# Nanobody mutations against a 4-fold beta flower protein

Target sequence: MEEIDVIYNRYGTPMLRLLEDGRLVSFTGKSIGFIKESNLFNYSGEYCGWFENGIMRDQNGHCVGFGENASDFPAPFFPFKQFKPFPGFVEFEPFRPFTGFIPFKPLKTFSWSEKDPISLFFK

Starting nanobody (VHH): QVQLQESGGGLVQPGGSLRLSCAASGSISDFLYMGWYRQPPGKQREWVATIFDDGLTVYADSVKGRFAISRDNAKNTVYLQMNDLKPEDTAVYYCNALTRRGSSWGQGTQVTVSS

This is the structural model for those sequences.
């Protein structure tokens, strides 16, 4: 399963790996959430935010994290990316639930979210 | 269907400590993660902390440094050690678990922080 992006937090720490099947996994191989048509869901099926042009955003439009080639706008200042740890074994994925309601997207902001790329998925 | 039962709630003074327990009817070594949520009076339920099967822990900002989540696979139990409690920590605390079959919730235990 190929990694197609890495999501960094506001400090430049690598937090999640985006896999080609849409799964977001920790660097220890734990399934945290998944992407479906740019929308982010947890394994309870709840909508958590979206990922667009390399930026992960919460339901207030604030930046949660940024990818390797983030280009979305507006955006906060991005720190230097820290070195990625060696990734652990990726677990078998939990069964994906039916996804819930997708609200209208808010306006994007220049601000960082109070959530980070992992905590976004624990509503 | 996994059943979860919380215990350890009660009345405590500000600055005090409590330890919550969540006992599961099945082996928690098979769970993807377990965690704690809370519902303050008149507010929506909010996430508190999560522990994964490999021991990774994640905390809400409001509890970082004060709360510690842990697990004991032999007892099929997850704990929430709550230190330096504040009035805003007053809530019903719910245990949650994600298994391969889906999510399960406990009945809740009341924590009240008041002088």
């Amino acid at each position: 399963m190929e990694e197609i992006d890495v999501i960094y937090n506001r400090y430049g720490t690598p937090m999640l790996r985006l896999l080609e099947d849409g799964r977001l996994v920790s660097f220890t191989g734990k399934s945290i959430g998944f992407i479906k048509e740019s929308n982010l869901f947890n394994y309870s099926g709840e909508y958590c935010g979206w990922f667009e042009n390399g930026i992960m955003r919460d339901q207030n439009g604030h930046c949660v994290g940024f990818g390797e080639n983030a280009s979305d706008f507006p955006a906060p200042f991005f720190p230097f990316k820290q070195f990625k740890p060696f990734p652990g074994f990726v677990e078998f994925e939990p069964f994906r639930p039916f996804t819930g309601f997708i609200p209208f997207k808010p306006l994007k902001t220049f601000s960082w979210s109070e959530k980070d790329p992992i905590s976004l998925f624990f509503k | 269907q996994v059943q979860l039962q919380e215990s350890g709630g009660g009345l405590v003074q500000p600055g005090g400590s409590l330890r919550l327990s969540c006992a599961a009817s099945g082996s928690i070594s098979d769970f993807l993660y377990m965690g704690w949520y809370r519902q303050p009076p008149g507010k929506q339920r909010e996430w508190v902390a999560t522990i994964f099967d490999d021991g990774l822990t994640v905390y809400a900002d409001s509890v970082k440094g004060r709360f510690a989540i842990s697990r004991d696979n032999a007892k099929n139990t997850v704990y929430l050690q709550m230190n330096d409690l504040k009035p805003e920590d007053t809530a019903v605390y719910y245990c949650n678990a994600l298994t391969r079959r889906g999510s399960s919730w406990g009945q809740g235990t009341q924590v009240t922080v008041s002088s």

The target was a 4-fold beta flower domain-containing protein from the Patescibacteria group. Its site consisted mostly of loops, combining hydrophobic side chains (I32, Y43, P94, I118, F122) with polar and charged ones (T28, K30, E91).

All structures and effects on binding were computed rather than measured. Numbering is sequential along each chain, with no antibody scheme. Below, residues belong to the binder unless marked as the target's. The baseline is the best design at each point, initially the starting nanobody.

## 1. F52Y

F52 in CDR2 lay against target K30, I32 and F122. All told, the F52Y variant was predicted to bind far more weakly. No reliable pose emerged; the added hydroxyl may have been hard to bury in this largely nonpolar spot.

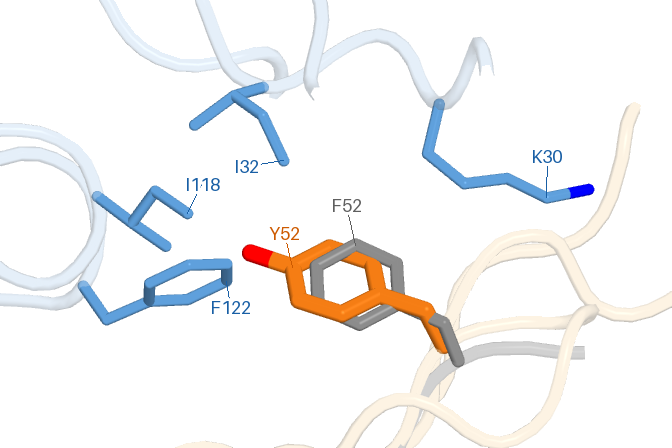
F52Y overlaid on the baseline pose near target K30, I32, I118 and F122, with the old side chain gray, the new one orange and target residues blue. Each close-up shows one of several predicted models, with close polar atoms joined by dashes; some don't hold up in repeat predictions, and the text doesn't count them.

## 2. Y33S and L98I

Y33 in CDR1 touched target F122, and L98 in CDR3 touched target Y43. For Y33S with L98I, the model expected binding to fall sharply. The variant could not be placed confidently. Either the lost ring or isoleucine's different branching could have spoiled the packing.

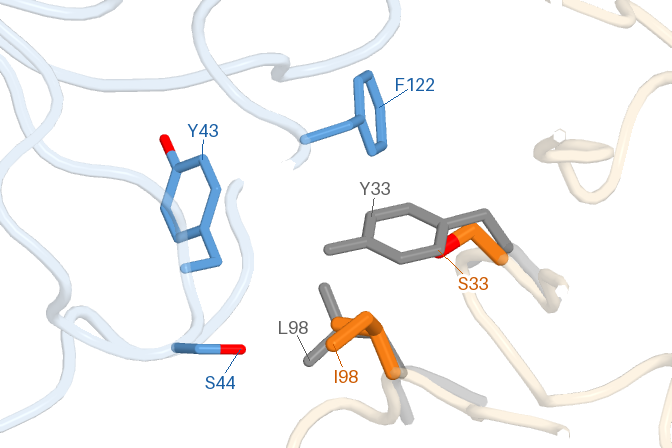
Y33S and L98I with target Y43, S44 and F122.

## 3. L32D and Y33G

In CDR1, L32 rested on target P94 and Y33 on target F122. The short version for L32D with Y33G: likely much worse binding. The pose became uncertain, plausibly because two packing side chains were lost at once.

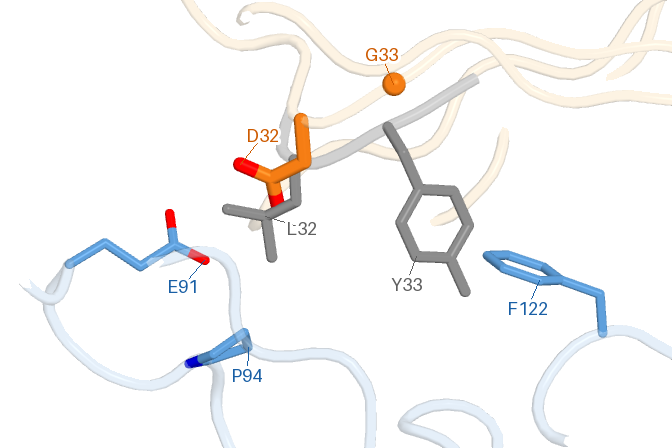
L32D and Y33G with target E91, P94 and F122.

## 4. L32D and Y33L

The same contacts, to target P94 and F122, were altered with leucine now at 33. Overall, this variant was predicted to bind far more weakly. Again there was no dependable pose. Leucine may have replaced the ring poorly, or target E91 may have repelled the aspartate.

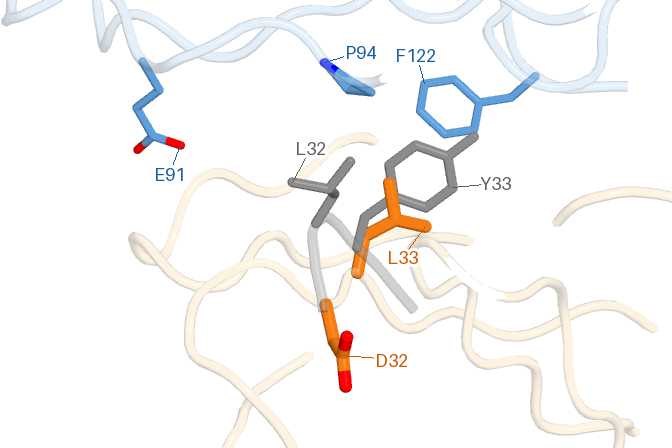
L32D and Y33L with target E91, P94 and F122.

## 5. Y33M

Here Y33, a partner of target F122, changed alone. For Y33M, the model expected binding to drop steeply. No convincing pose was found, suggesting that a flexible hydrophobic chain could not stand in for tyrosine.

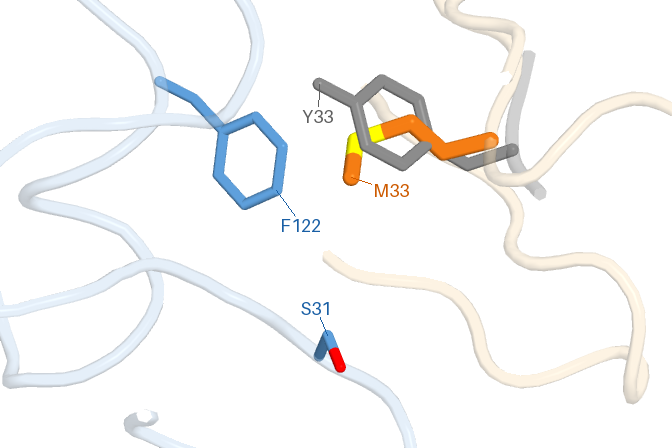
Y33M with target S31 and F122.

## 6. L32P and T50I

L32 contacted target P94, while T50 in CDR2 contacted target F122. In short, L32P with T50I meant likely worse binding. The pose shifted: P32 met target K30 instead, D53 also packed against that lysine, and I50 stayed on target F122. Proline's constrained backbone may have repositioned CDR1.

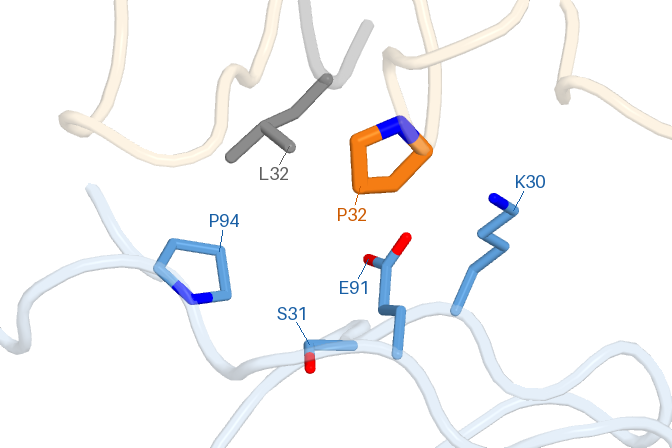
L32P with target K30, S31, E91 and P94.

## 7. T50I

T50, against target F122, was next mutated alone. All told, the T50I variant was predicted to bind about as well as the baseline, and was not kept. I50 retained the contact. W47 gained a hydrogen bond to the backbone of target F122 and took over from Y37 on target K123, while V58 moved from target I118 to S119. This pointed to proline as the likelier problem in variant 6.

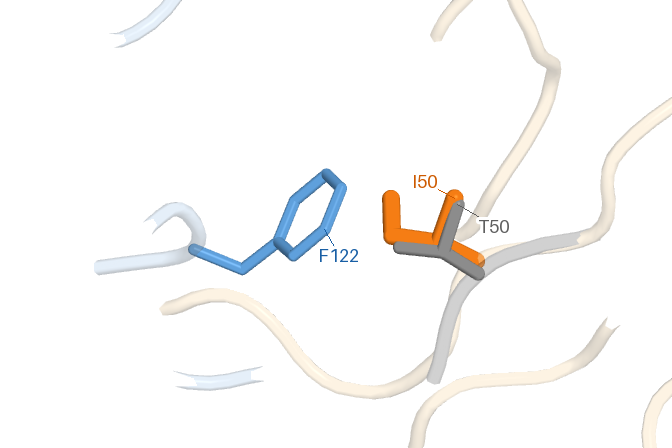
T50I with target F122.

## 8. F52M and D53N

F52 touched target K30, I32 and F122; D53 formed a salt bridge with target K30 but lay near the like charge of target E91. For F52M with D53N, the model expected binding to fall. M52 kept the same neighbours, N53 hydrogen-bonded to target K30, and Y33 gained a hydrogen bond to the backbone of target S31. Methionine may have fitted less well than a flat ring, though neither mutation was isolated.

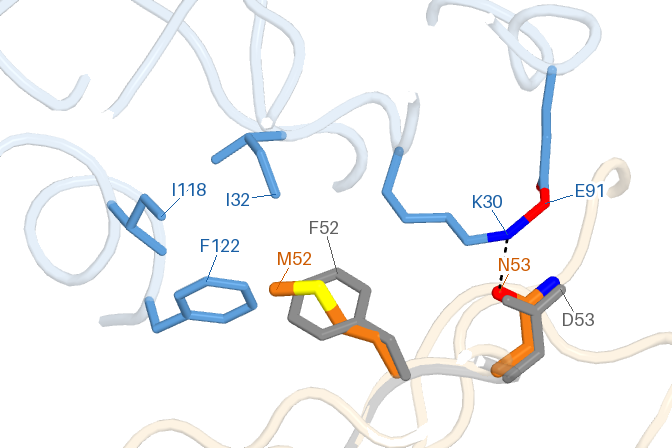
F52M and D53N with target K30, I32, E91, I118 and F122.

## 9. D30S and D53S

D30 in CDR1 had no stable contact, while D53 paired with target K30 near target E91. The short version for D30S with D53S: likely better binding. This became the baseline. S53 hydrogen-bonded to target K30, W47 reached target K123, and D61 approached the like-charged target E114. Relieving repulsion from target E91 may have outweighed losing the salt bridge, although D30S could also have contributed.

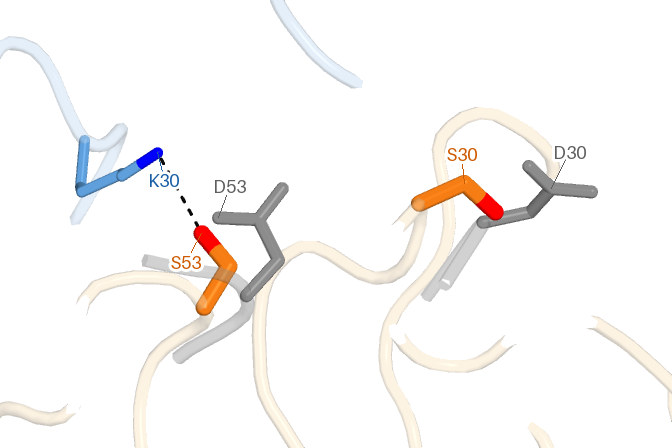
D30S and D53S with target K30.

## 10. T50V and S103T

T50 sat against target F122, and S103 in CDR3 had no lasting partner. Altogether, the T50V and S103T variant was predicted to bind more strongly, and both mutations were carried forward. V50 stayed on target F122, T103 grazed target Y43 and S44, and L98 gained contact with target P94. Valine, shaped like threonine but nonpolar, plausibly suited the aromatic neighbour, but the credit could not be divided.

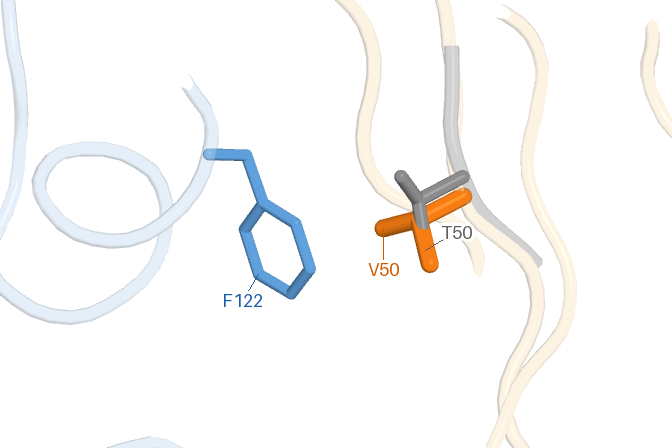
T50V with target F122.

## 11. Y33L and S53T

Y33 leaned on target F122, and S53 hydrogen-bonded to target K30. For Y33L with S53T, the model expected a large fall in binding. Both contacts persisted, but L98 lost target P94. Given variant 5, the missing tyrosine seemed the likelier cause.

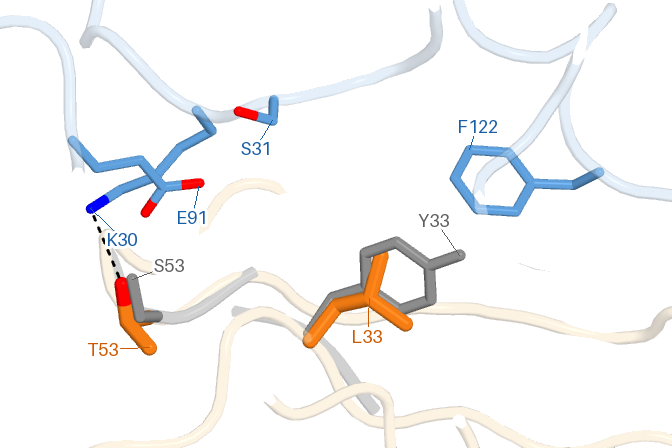
Y33L and S53T with target K30, S31, E91 and F122.

## 12. L32F

In this baseline, L32 touched target E91 and P94. In brief, L32F meant likely much better binding, and the variant became the baseline. F32 lay along target E91, F92, E93 and P94. The broad ring probably covered this loop more fully, outweighing the loss of a backbone hydrogen bond between R100 and target F95.

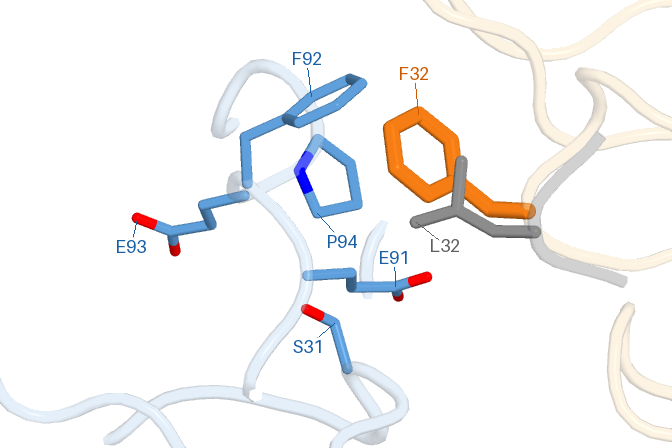
L32F with target S31 and E91 through P94.

## 13. Y33A

Y33 still rested against target F122. All told, the Y33A variant was predicted to bind far more weakly. A33 made no stable contact, V58 left target S119, and D61 moved away from target E114. Alanine was probably too short to fill the tyrosine's space.

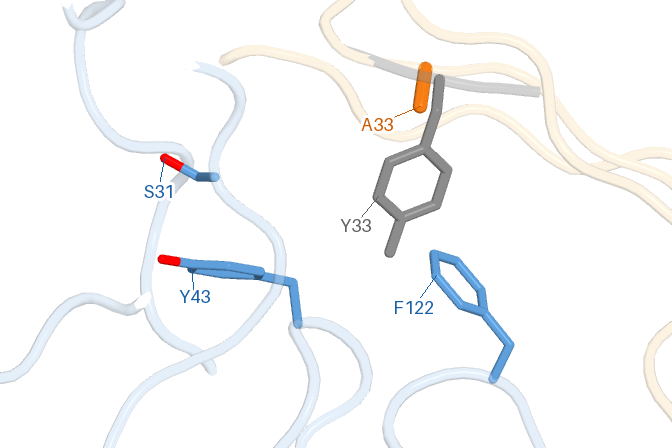
Y33A with target S31, Y43 and F122.

## 14. F32Y

F32 covered target E91 through P94. For F32Y, the model expected binding to hold, and F32 was retained. Y32 kept the packing and added hydrogen bonds to the backbone of target F92 and E93. These may only have repaid the cost of stripping water from the polar groups.

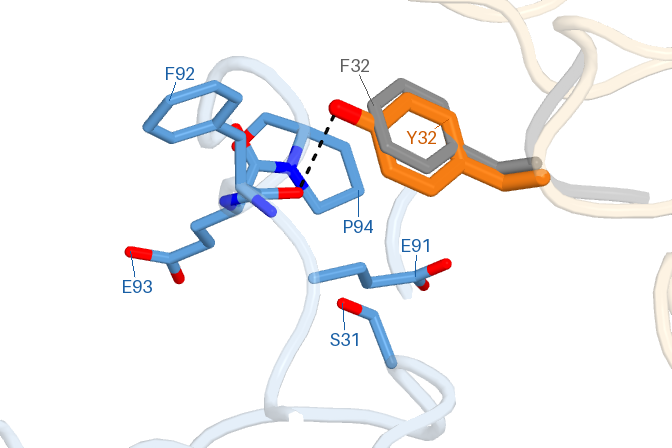
F32Y with target S31 and E91 through P94.

## 15. S53D and T103S

S53 hydrogen-bonded to target K30, and T103 brushed target Y43 and S44. The short version for reverting both: likely worse binding. D53 regained its salt bridge to target K30 and its closeness to target E91, while S103 brushed only target S44. As in variant 9, repulsion at 53 was a plausible explanation, though not an isolated one.

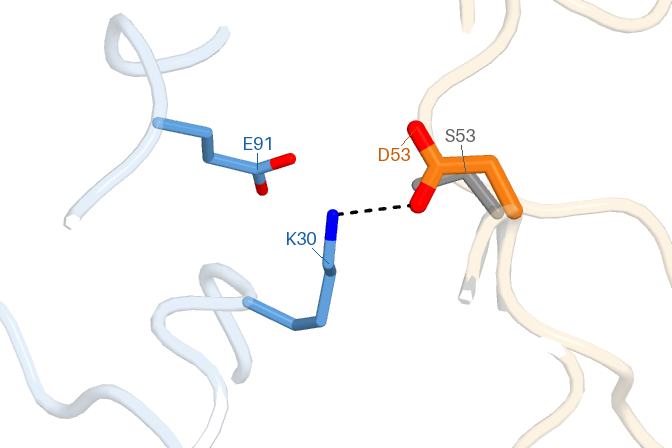
S53D with target K30 and E91.

## 16. D54F

D54 in CDR2 hydrogen-bonded to target T28 and lay against target K30. Overall, the D54F variant was predicted to bind far more weakly. Its placement was unreliable. Phenylalanine cannot make that hydrogen bond and may also have been too bulky.

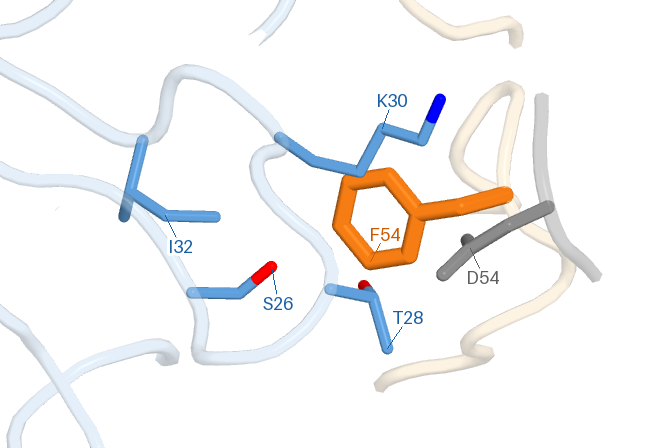
D54F overlaid on the baseline pose, with target S26, T28, K30 and I32.

## 17. T103M

T103 only skimmed target Y43 and S44. For T103M, the model expected binding to stay about level, and threonine remained. M103 touched the same residues just as lightly, suggesting a peripheral position with room to spare.

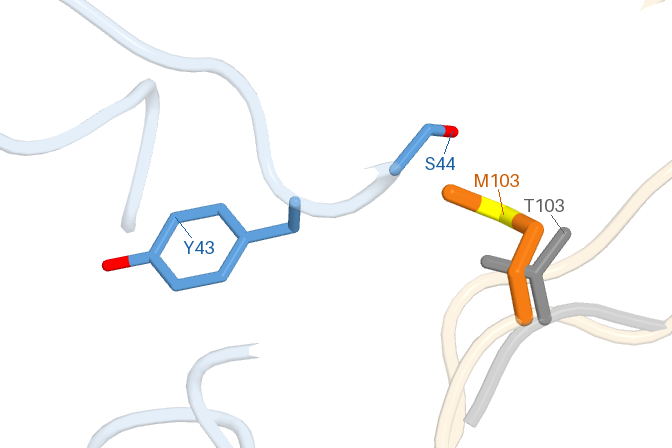
T103M with target Y43 and S44.

## 18. D54Y

D54 engaged target T28 and K30. In short, D54Y meant likely much worse binding. No trustworthy pose resulted. Tyrosine's hydroxyl, at the far end of a large ring, presumably could not mimic a compact carboxylate.

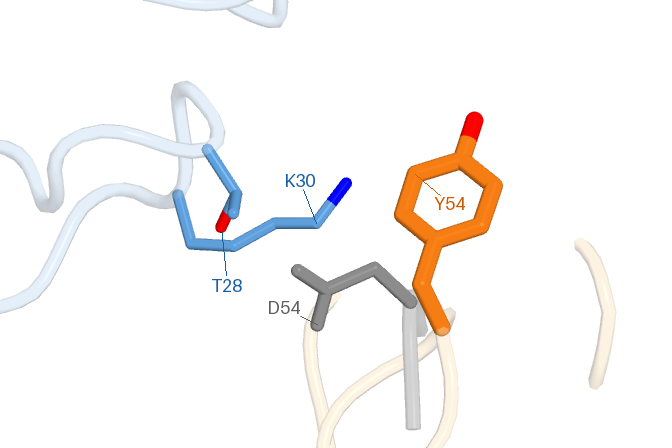
D54Y with target T28 and K30.

## 19. D54S

Serine replaced D54, the partner of target T28 and K30. All told, the D54S variant was predicted to bind far more weakly. S54 scarcely reached either residue and V58 lost target S119, although T103 gained a hydrogen bond to target S44. Bulk alone therefore seemed not to explain the losses at 54; aspartate's geometry or charge probably mattered.

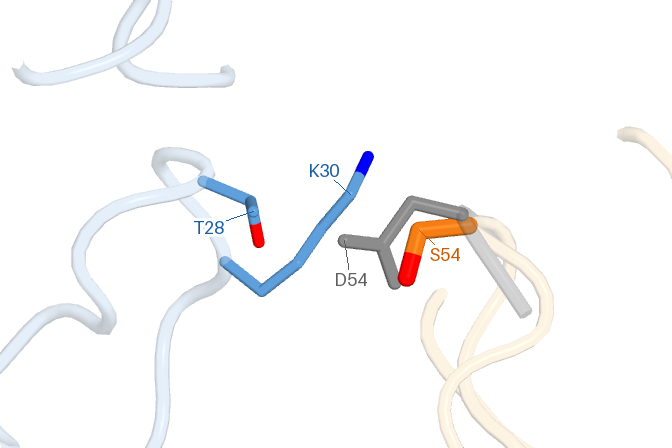
D54S with target T28 and K30.

## The resulting design and what the target favors

The best design overall was variant 12, carrying D30S, L32F, T50V, D53S and S103T. It was predicted to bind far better than the start, with a confidently modelled interface.

Final sequence: QVQLQESGGGLVQPGGSLRLSCAASGSISSFFYMGWYRQPPGKQREWVAVIFSDGLTVYADSVKGRFAISRDNAKNTVYLQMNDLKPEDTAVYYCNALTRRGTSWGQGTQVTVSS

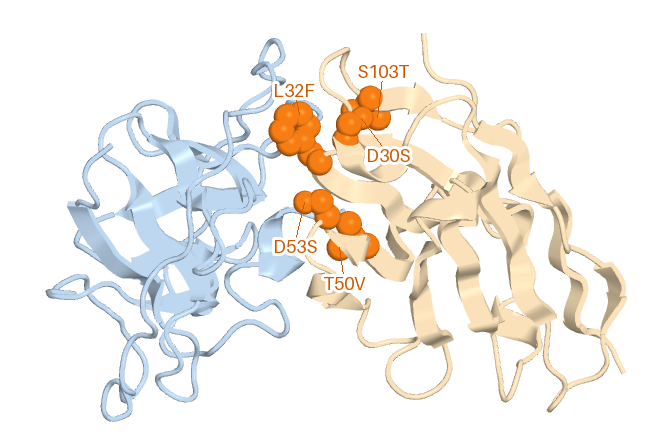
The final complex, with the target pale blue, the binder pale orange and side chains that differ from the start as orange spheres.

The predictions favored an interface carried by aromatic rings: phenylalanine or tyrosine at 32 along target E91 through P94, tyrosine at 33 on target F122, and phenylalanine at 52 against target K30, I32 and F122. They also favored aspartate at 54 beside target T28 and K30. W47, V58, L98 and R100 supplied surrounding contacts.

Evidence from paired mutations supported valine at 50 against target F122, and a small, neutral serine at 53 to hydrogen-bond with target K30. Position 103 accepted threonine or methionine.

The predictions argued against replacing Y33 or D54 or adding a hydroxyl to F52 and, less directly, against proline at 32 or a negative charge near target E91.